The target was an AhpC/TSA family protein from Rubrobacter, possibly a single domain of it.

Target sequence: MALSPGTLAPFFSTIASGSGRRVSLRSCAGRPLVLVFHGRENAEVVQRVNRALRERYPRAEELTVASVIDLSFVPPLYWGVASMELDRAFRQAAAELPDGVDPKDYVVILPDWTGSTTRKYRARGARHEAVSVVVDADSTVLGTVEGDDPAEPILAALEGRSGGR

Starting nanobody, numbered sequentially along the chain: QVQLVESGGGLVQAGGSLRLSCAASGFTISDRNVWWYRQAPGKEREWVAAIIVSLGVTWYADSVKGRFTISRDNAKNTVYLQMNSLKPEDTAVYYCNVAKSMFDLNGRNYWGQGTQVTVSA

In silico complex, binder last:
Amino acid sequence: MALSPGTLAPFFSTIASGSGRRVSLRSCAGRPLVLVFHGRENAEVVQRVNRALRERYPRAEELTVASVIDLSFVPPLYWGVASMELDRAFRQAAAELPDGVDPKDYVVILPDWTGSTTRKYRARGARHEAVSVVVDADSTVLGTVEGDDPAEPILAALEGRSGGR
Amino acid sequence: QVQLVESGGGLVQAGGSLRLSCAASGFTISDRNVWWYRQAPGKEREWVAAIIVSLGVTWYADSVKGRFTISRDNAKNTVYLQMNSLKPEDTAVYYCNVAKSMFDLNGRNYWGQGTQVTVSA
């Protein structure tokens, strides 16, 4: 039961891994937002989406791309260990960025400790196959894309190429 | 040559027990995170138990908590899943997954070929 296009995206507010930056629906307003929901096993989808989308939207000011990783399987006692592993993932991705860019704007990893954000976005299937939610600059859902190779459908949703019918 | 081999599956009556093994060769399991998953026909794969081997830290899915226990034997380079009080709904192919980190963020993990567990009523 995906989110209906044309509805306001659900609220979220999360401390991004590595950077410590608070990222929320409100802080993302003013530019399009792509949320890639995924689990432990399919995290590489984020790199594919980022690469393909940054070919079309090379600057962070044009588009926010964020991964939301479902961590509801991690007991709270061990969230510290999980955080250290995500901080390392941030640093590894940041090291691949060109000189002169601020990594916090290009590598956005949003831990979903309770699964609450994943559930609100109707993306519980993301544990096995990614669910990408495309949101416009006014925080309105443009569409949902399922699959681990979602870049072209995401671009179509961003550009309004789905035909309107 | 890196290899994971699951064993210990079979047919067992409801209420019975089985112990699955995940034996590693070509790398040392003691510094890894090990996950047990299962997949029944026509259903999505689901995790059931996990261990950070170096720390001895374990946790379980609600559906198996109190019935399944994950353990390690570093001398044998092996992780075990002890399954007690088995139910027909535990029928599945069981897989172990081994990775360097709690997350498979770089796609650098290993899967075994699986072992069938069948629980008869």

All structures and binding changes described here were computed predictions, not measurements.

## Step 1: N106R

Asn106, in the binder's CDR3, only grazed target Gln47. N106R was predicted to make the binder stickier toward the target. Arg106 formed a salt bridge with Glu96 on a target helix, so the gain probably came from a longer, positive side chain reaching that acid. The variant became the template, the best design so far.

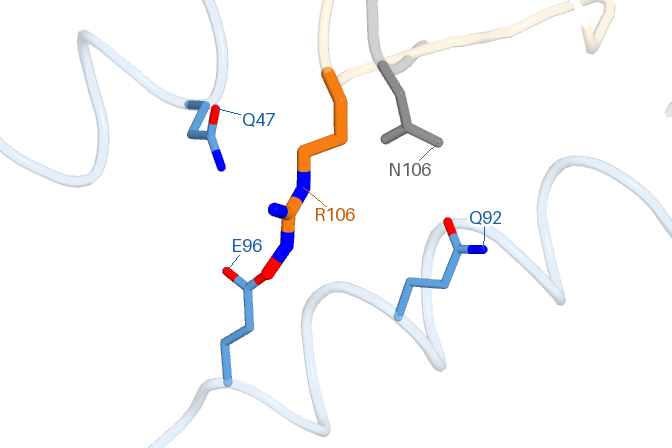
N106R with target Gln47, Gln92 and Glu96, showing the old side chain in gray, the new one in orange and target residues in blue. In every panel, a dashed line is a polar contact in that particular model; a bond that most other predictions lack is treated as absent in the text.

## Step 2: R106L

R106L replaced the arginine that paired with target Glu96. The variant showed essentially unchanged predicted binding. Leu106 lay against target Gln47, Gln92 and Ala93, while binder Trp59 lost contact with target Phe73 and Val74. Nonpolar packing apparently could stand in for the salt bridge. The template kept Arg106.

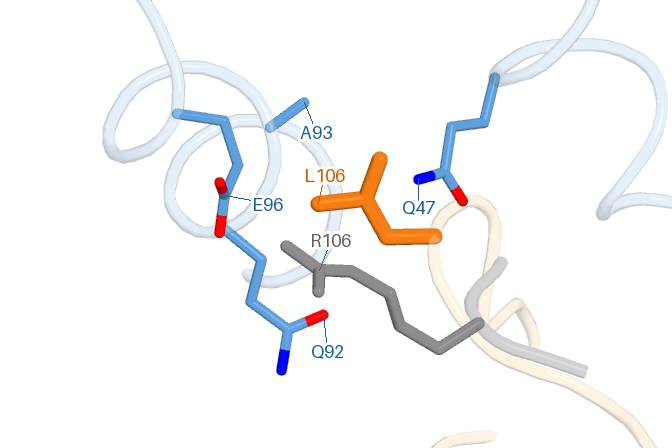
R106L with target Gln47, Gln92, Ala93 and Glu96.

## Step 3: D104K+L105V+R106G

In CDR3, Asp104 brushed target Ala43, Leu105 rested on Ala43 and Ala89, and Arg106 paired with Glu96. Taken together, these substitutions appeared to disfavor predicted binding strongly. The variant could not be placed reliably on the target and was dropped. A charge reversal, a shorter hydrophobic side chain and a flexible glycine arrived at once, so none could be singled out.

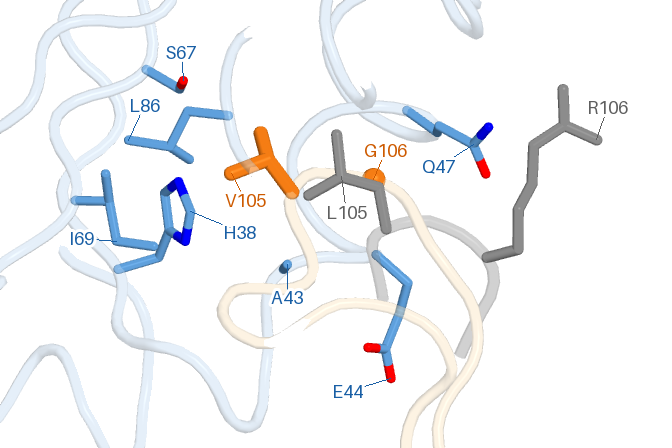
L105V and R106G with target His38, Ala43, Glu44, Gln47, Ser67, Ile69 and Leu86.

## Step 4: W59V

Trp59, in CDR2, covered target loop residues Phe73, Val74, Pro75 and Tyr78. Once W59V was introduced, the modelled interaction weakened sharply. No dependable binding geometry emerged. Valine was probably too small to span a hydrophobic patch that suited the broad indole ring, and Trp59 stayed.

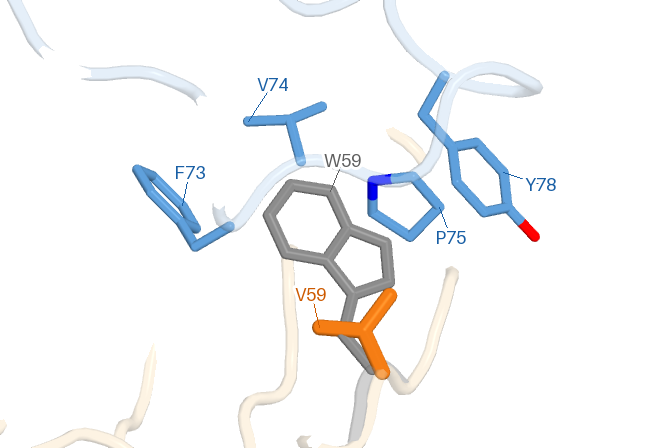
W59V laid onto the template's pose, with target Phe73, Val74, Pro75 and Tyr78.

## Step 5: F103Y

Phe103, in CDR3, sat among target Ile69, Leu71, Ala82, Glu85 and Leu86. The binder with F103Y was a much weaker predicted hit than the template. Its placement was uncertain, but this mostly nonpolar pocket may have lacked room or a hydrogen-bond partner for the added hydroxyl. Phe103 was retained.

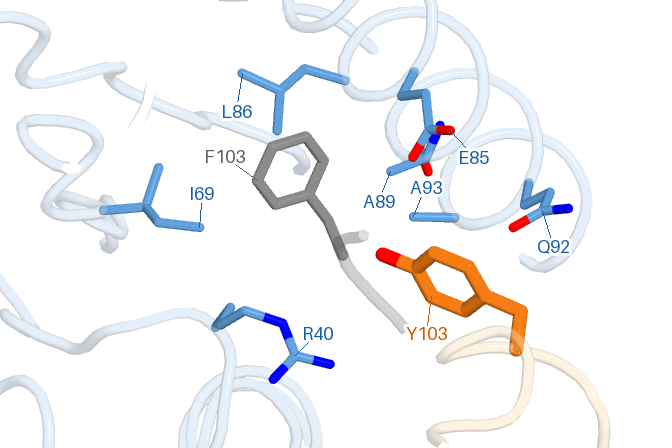
F103Y laid onto the template's pose, with target Arg40, Ile69, Glu85, Leu86, Ala89, Gln92 and Ala93.

## Step 6: L55Q

Leu55, in CDR2, leaned on target Tyr78 and Val81. The L55Q form was expected to grip the target less tightly. Its contacts could not be trusted, though a polar amide would plausibly suit these hydrophobic neighbors less well than leucine. The substitution was discarded.

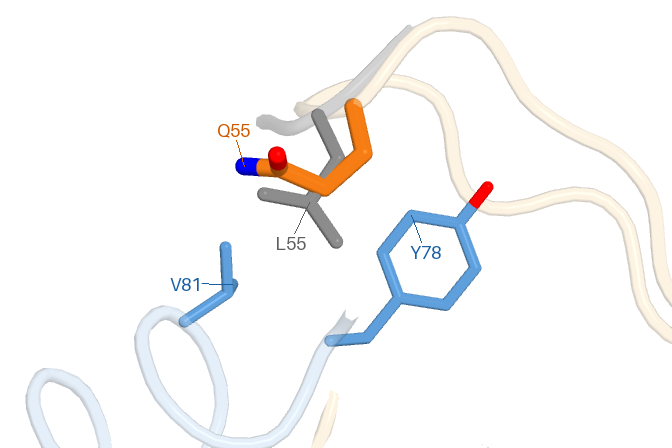
L55Q with target Tyr78 and Val81.

## Step 7: R106Q

The template's Arg106 still formed its salt bridge with target Glu96. R106Q rendered the binder less sticky in the prediction, with no reliable bound arrangement. Like the original asparagine, glutamine offered neither arginine's charge nor leucine's hydrophobic surface, which may explain why both amides fared worse. Arg106 remained.

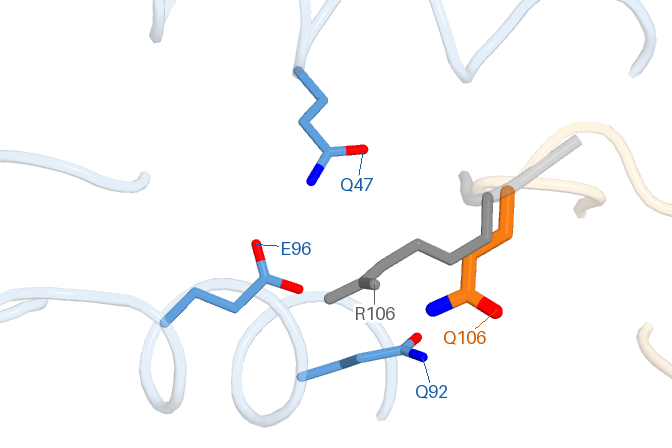
R106Q with target Gln47, Gln92 and Glu96.

## Step 8: F103E

F103E changed the CDR3 ring enclosed by target Ile69, Leu71, Ala82, Glu85 and Leu86. The variant showed far poorer predicted binding and could not be positioned with confidence. Burying a carboxylate among nonpolar residues and beside Glu85 would likely be costly. Together with F103Y, this suggested a pocket intolerant of polar groups, and the template stood.

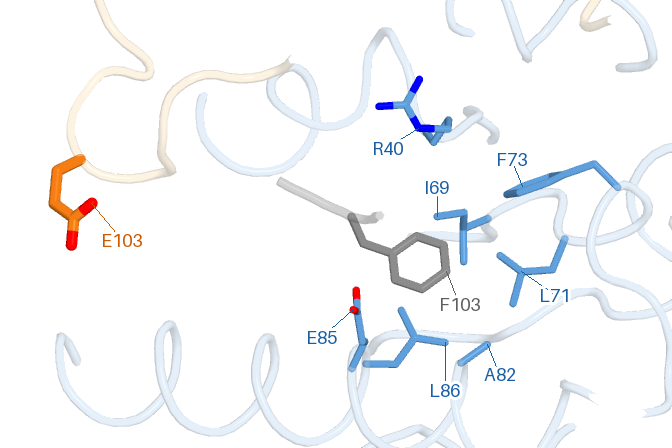
F103E laid onto the template's pose, with target Arg40, Ile69, Leu71, Phe73, Ala82, Glu85 and Leu86.

## Step 9: G107N

Gly107, in CDR3, made only glancing contact with target Glu44. Taken on its own, G107N appeared to disfavor computed binding heavily, leaving the complex poorly defined. So slight a contact did not explain the loss; the loop may have needed glycine's backbone freedom or small size. Gly107 was kept.

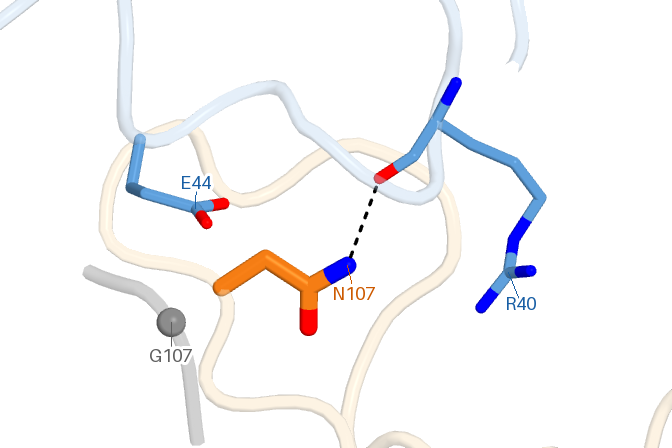
G107N with target Arg40 and Glu44.

## Step 10: L105Y

Leu105, in CDR3, touched Ala43 and Ala89 on the target's helices. Once L105Y was introduced, the predicted interaction strengthened greatly. Tyr105 kept those contacts, added Val46 and reached the target's strand residues His38, Ser67 and Ile109, forming a hydrogen bond with Ser67. It seemed to fill a deep pocket and satisfy a polar group inside it. This variant became the template.

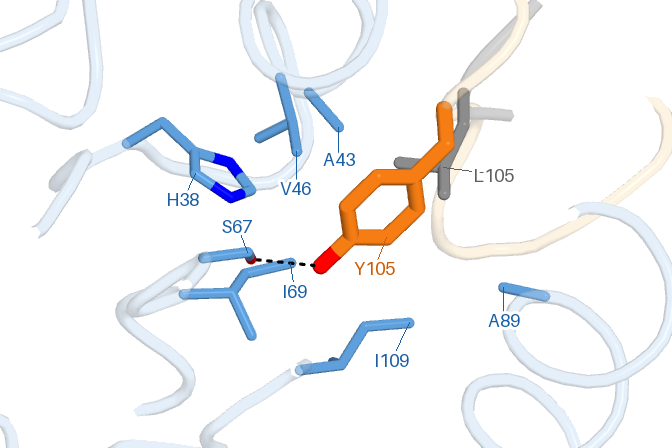
L105Y with target His38, Ala43, Val46, Ser67, Ile69, Ala89 and Ile109.

## Step 11: S101T

Ser101, in CDR3, lightly touched target Arg40 and Glu85. The binder with S101T was a stronger predicted hit than the template. Thr101 nestled against Arg88 on a target helix, plausibly because its extra methyl group met the arginine's aliphatic stretch. The substitution was carried forward.

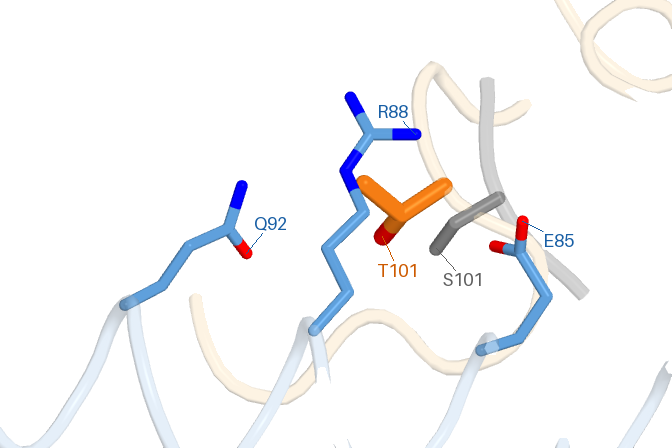
S101T with target Glu85, Arg88 and Gln92.

## Step 12: N97Y

Asn97, at the base of CDR3, hydrogen-bonded to target Arg40. The N97Y form was predicted to grip the target far less tightly. No trustworthy complex resulted, but a bulky ring probably disrupted that bond and crowded Arg40. Asn97 stayed.

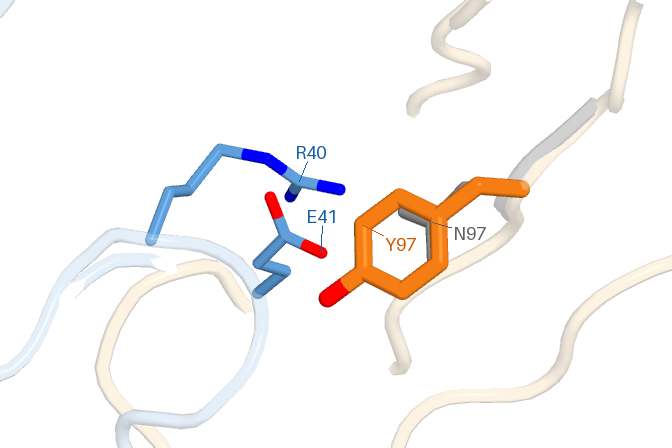
N97Y laid onto the template's pose, with target Arg40 and Glu41.

## Step 13: L55V+V57K+K100R

In CDR2, Leu55 rested on target Val81 and Val57 skimmed Tyr78; in CDR3, Lys100 grazed Arg88. The combination was predicted to leave the binder much less sticky. Val55 and Arg100 made no lasting target contact, while Lys57 lay against Tyr78. Binder Asn109 gained a hydrogen bond to the backbone of target Glu41, but Tyr105 lost its packing against target Ser67. Losing leucine's reach may have contributed, although no substitution was isolated. The set was dropped.

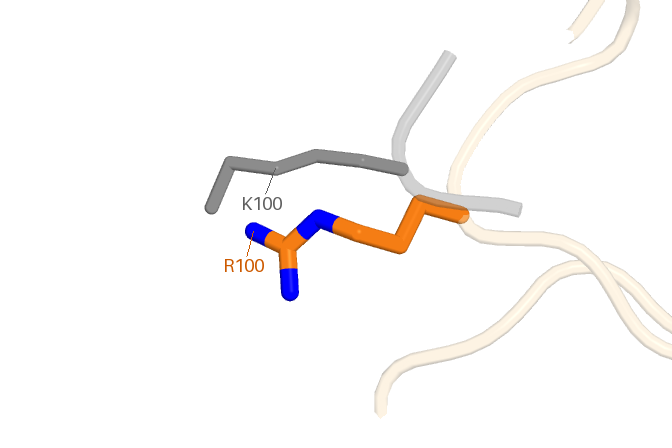
K100R, with no target residue near enough to be drawn.

## Step 14: Y105F

Tyr105 occupied the pocket of target His38, Ala43, Val46, Ser67, Ala89 and Ile109, hydrogen-bonding to Ser67. The Y105F variant showed much poorer predicted binding. Phe105 kept most of the packing and added Leu86, but no longer engaged Ser67. Binder Thr58 also lost a backbone hydrogen bond to target Tyr78, and Thr101 left Arg88. Since only the hydroxyl had been removed, it likely accounted for much of tyrosine's advantage. Tyr105 was retained.

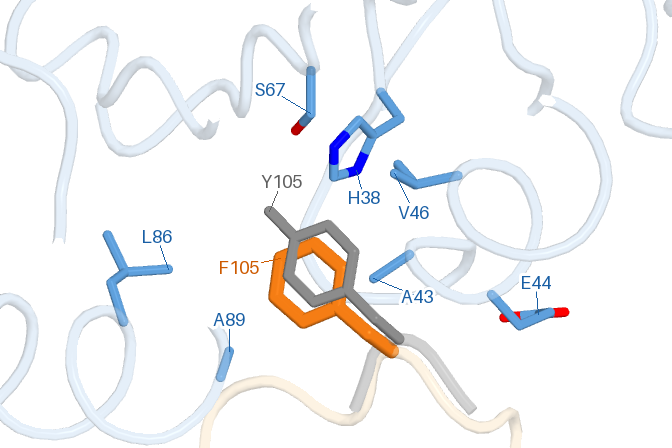
Y105F with target His38, Ala43, Glu44, Val46, Ser67, Leu86 and Ala89.

## Step 15: W35L

Trp35, in CDR1, lay against target Arg40 and Phe73. Taken on its own, W35L appeared to disfavor predicted binding. Leu35 touched the same residues, binder Trp59 gained a hydrogen bond to the Phe73 backbone, and binder Phe103 gained contact with Phe73. These contacts did not explain the decline, and the template was unchanged.

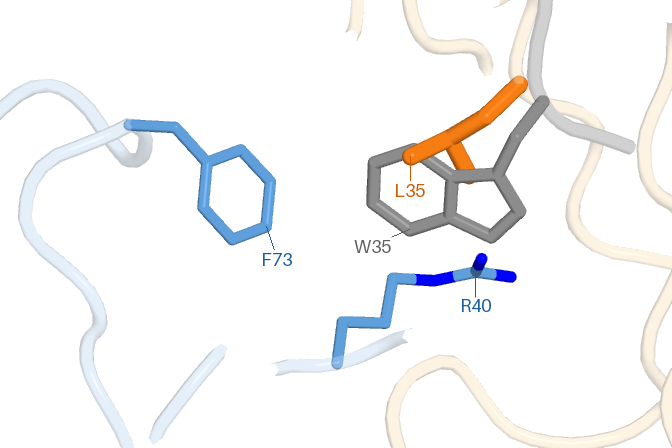
W35L with target Arg40 and Phe73.

## Step 16: R32Y+W35L+K100R

In CDR1, Arg32 had no persistent target contact and Trp35 touched Arg40 and Phe73; in CDR3, Lys100 brushed target Arg88. Once all three substitutions were introduced, the modelled interaction strengthened. Neither Tyr32 nor Arg100 engaged the target consistently, and Leu35 touched only Arg40. Binder Met102 gained contact with target Phe73 and lost Ala82. Since W35L alone had fared worse, its partners presumably offset or changed its effect, perhaps through loop shape, but the contacts did not show how. All three were kept.

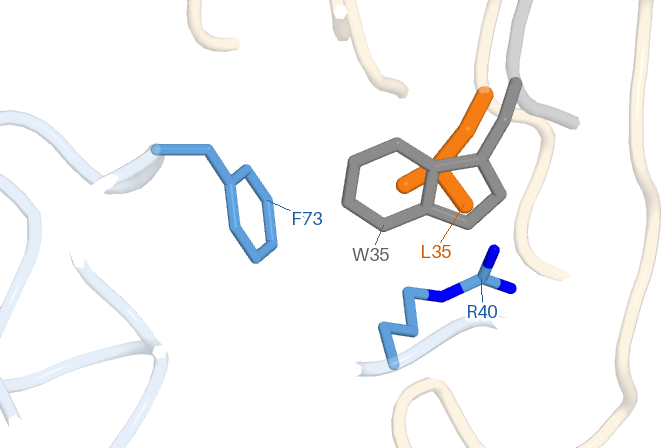
W35L, from the combined variant, with target Arg40 and Phe73.

## The resulting design

The best design overall carried R32Y+W35L+K100R+S101T+L105Y+N106R. It was predicted to bind far better than the starting nanobody, with a confidently modelled interface.

Final sequence: QVQLVESGGGLVQAGGSLRLSCAASGFTISDYNVLWYRQAPGKEREWVAAIIVSLGVTWYADSVKGRFTISRDNAKNTVYLQMNSLKPEDTAVYYCNVARTMFDYRGRNYWGQGTQVTVSA

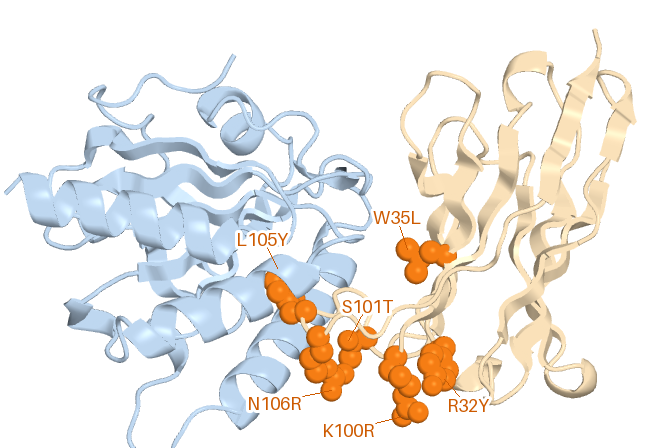
The whole final complex, with the target in pale blue, the binder in pale orange and side chains that differ from the start as orange spheres.

## What the predictions favored

The predictions favored two aromatic anchors in the binder's CDR3. Position 103 needed nonpolar phenylalanine among target Ile69, Leu71, Ala82 and Leu86, whereas position 105 needed tyrosine, with a hydroxyl to reach target Ser67. Each pocket disfavored the other's ring.

In CDR2, large hydrophobic side chains, Trp59 and Leu55, suited the patch around target Tyr78 and Val81. Compact binder Asn97 suited target Arg40, and Thr101 added packing against Arg88. Position 106 accepted arginine or leucine, although the Glu96 salt bridge was not among the final design's contacts. Framework residues Tyr37, Glu44 and Arg45 supplied polar contacts to the target's Arg40, Glu41, Arg127 and His128, but were never varied.

The predictions argued against polar groups at binder position 103, glutamine at 55 or 106, a small side chain at 59, a bulky ring at 97 and asparagine in place of Gly107. Leucine at 35 was favored only alongside Tyr32 and Arg100.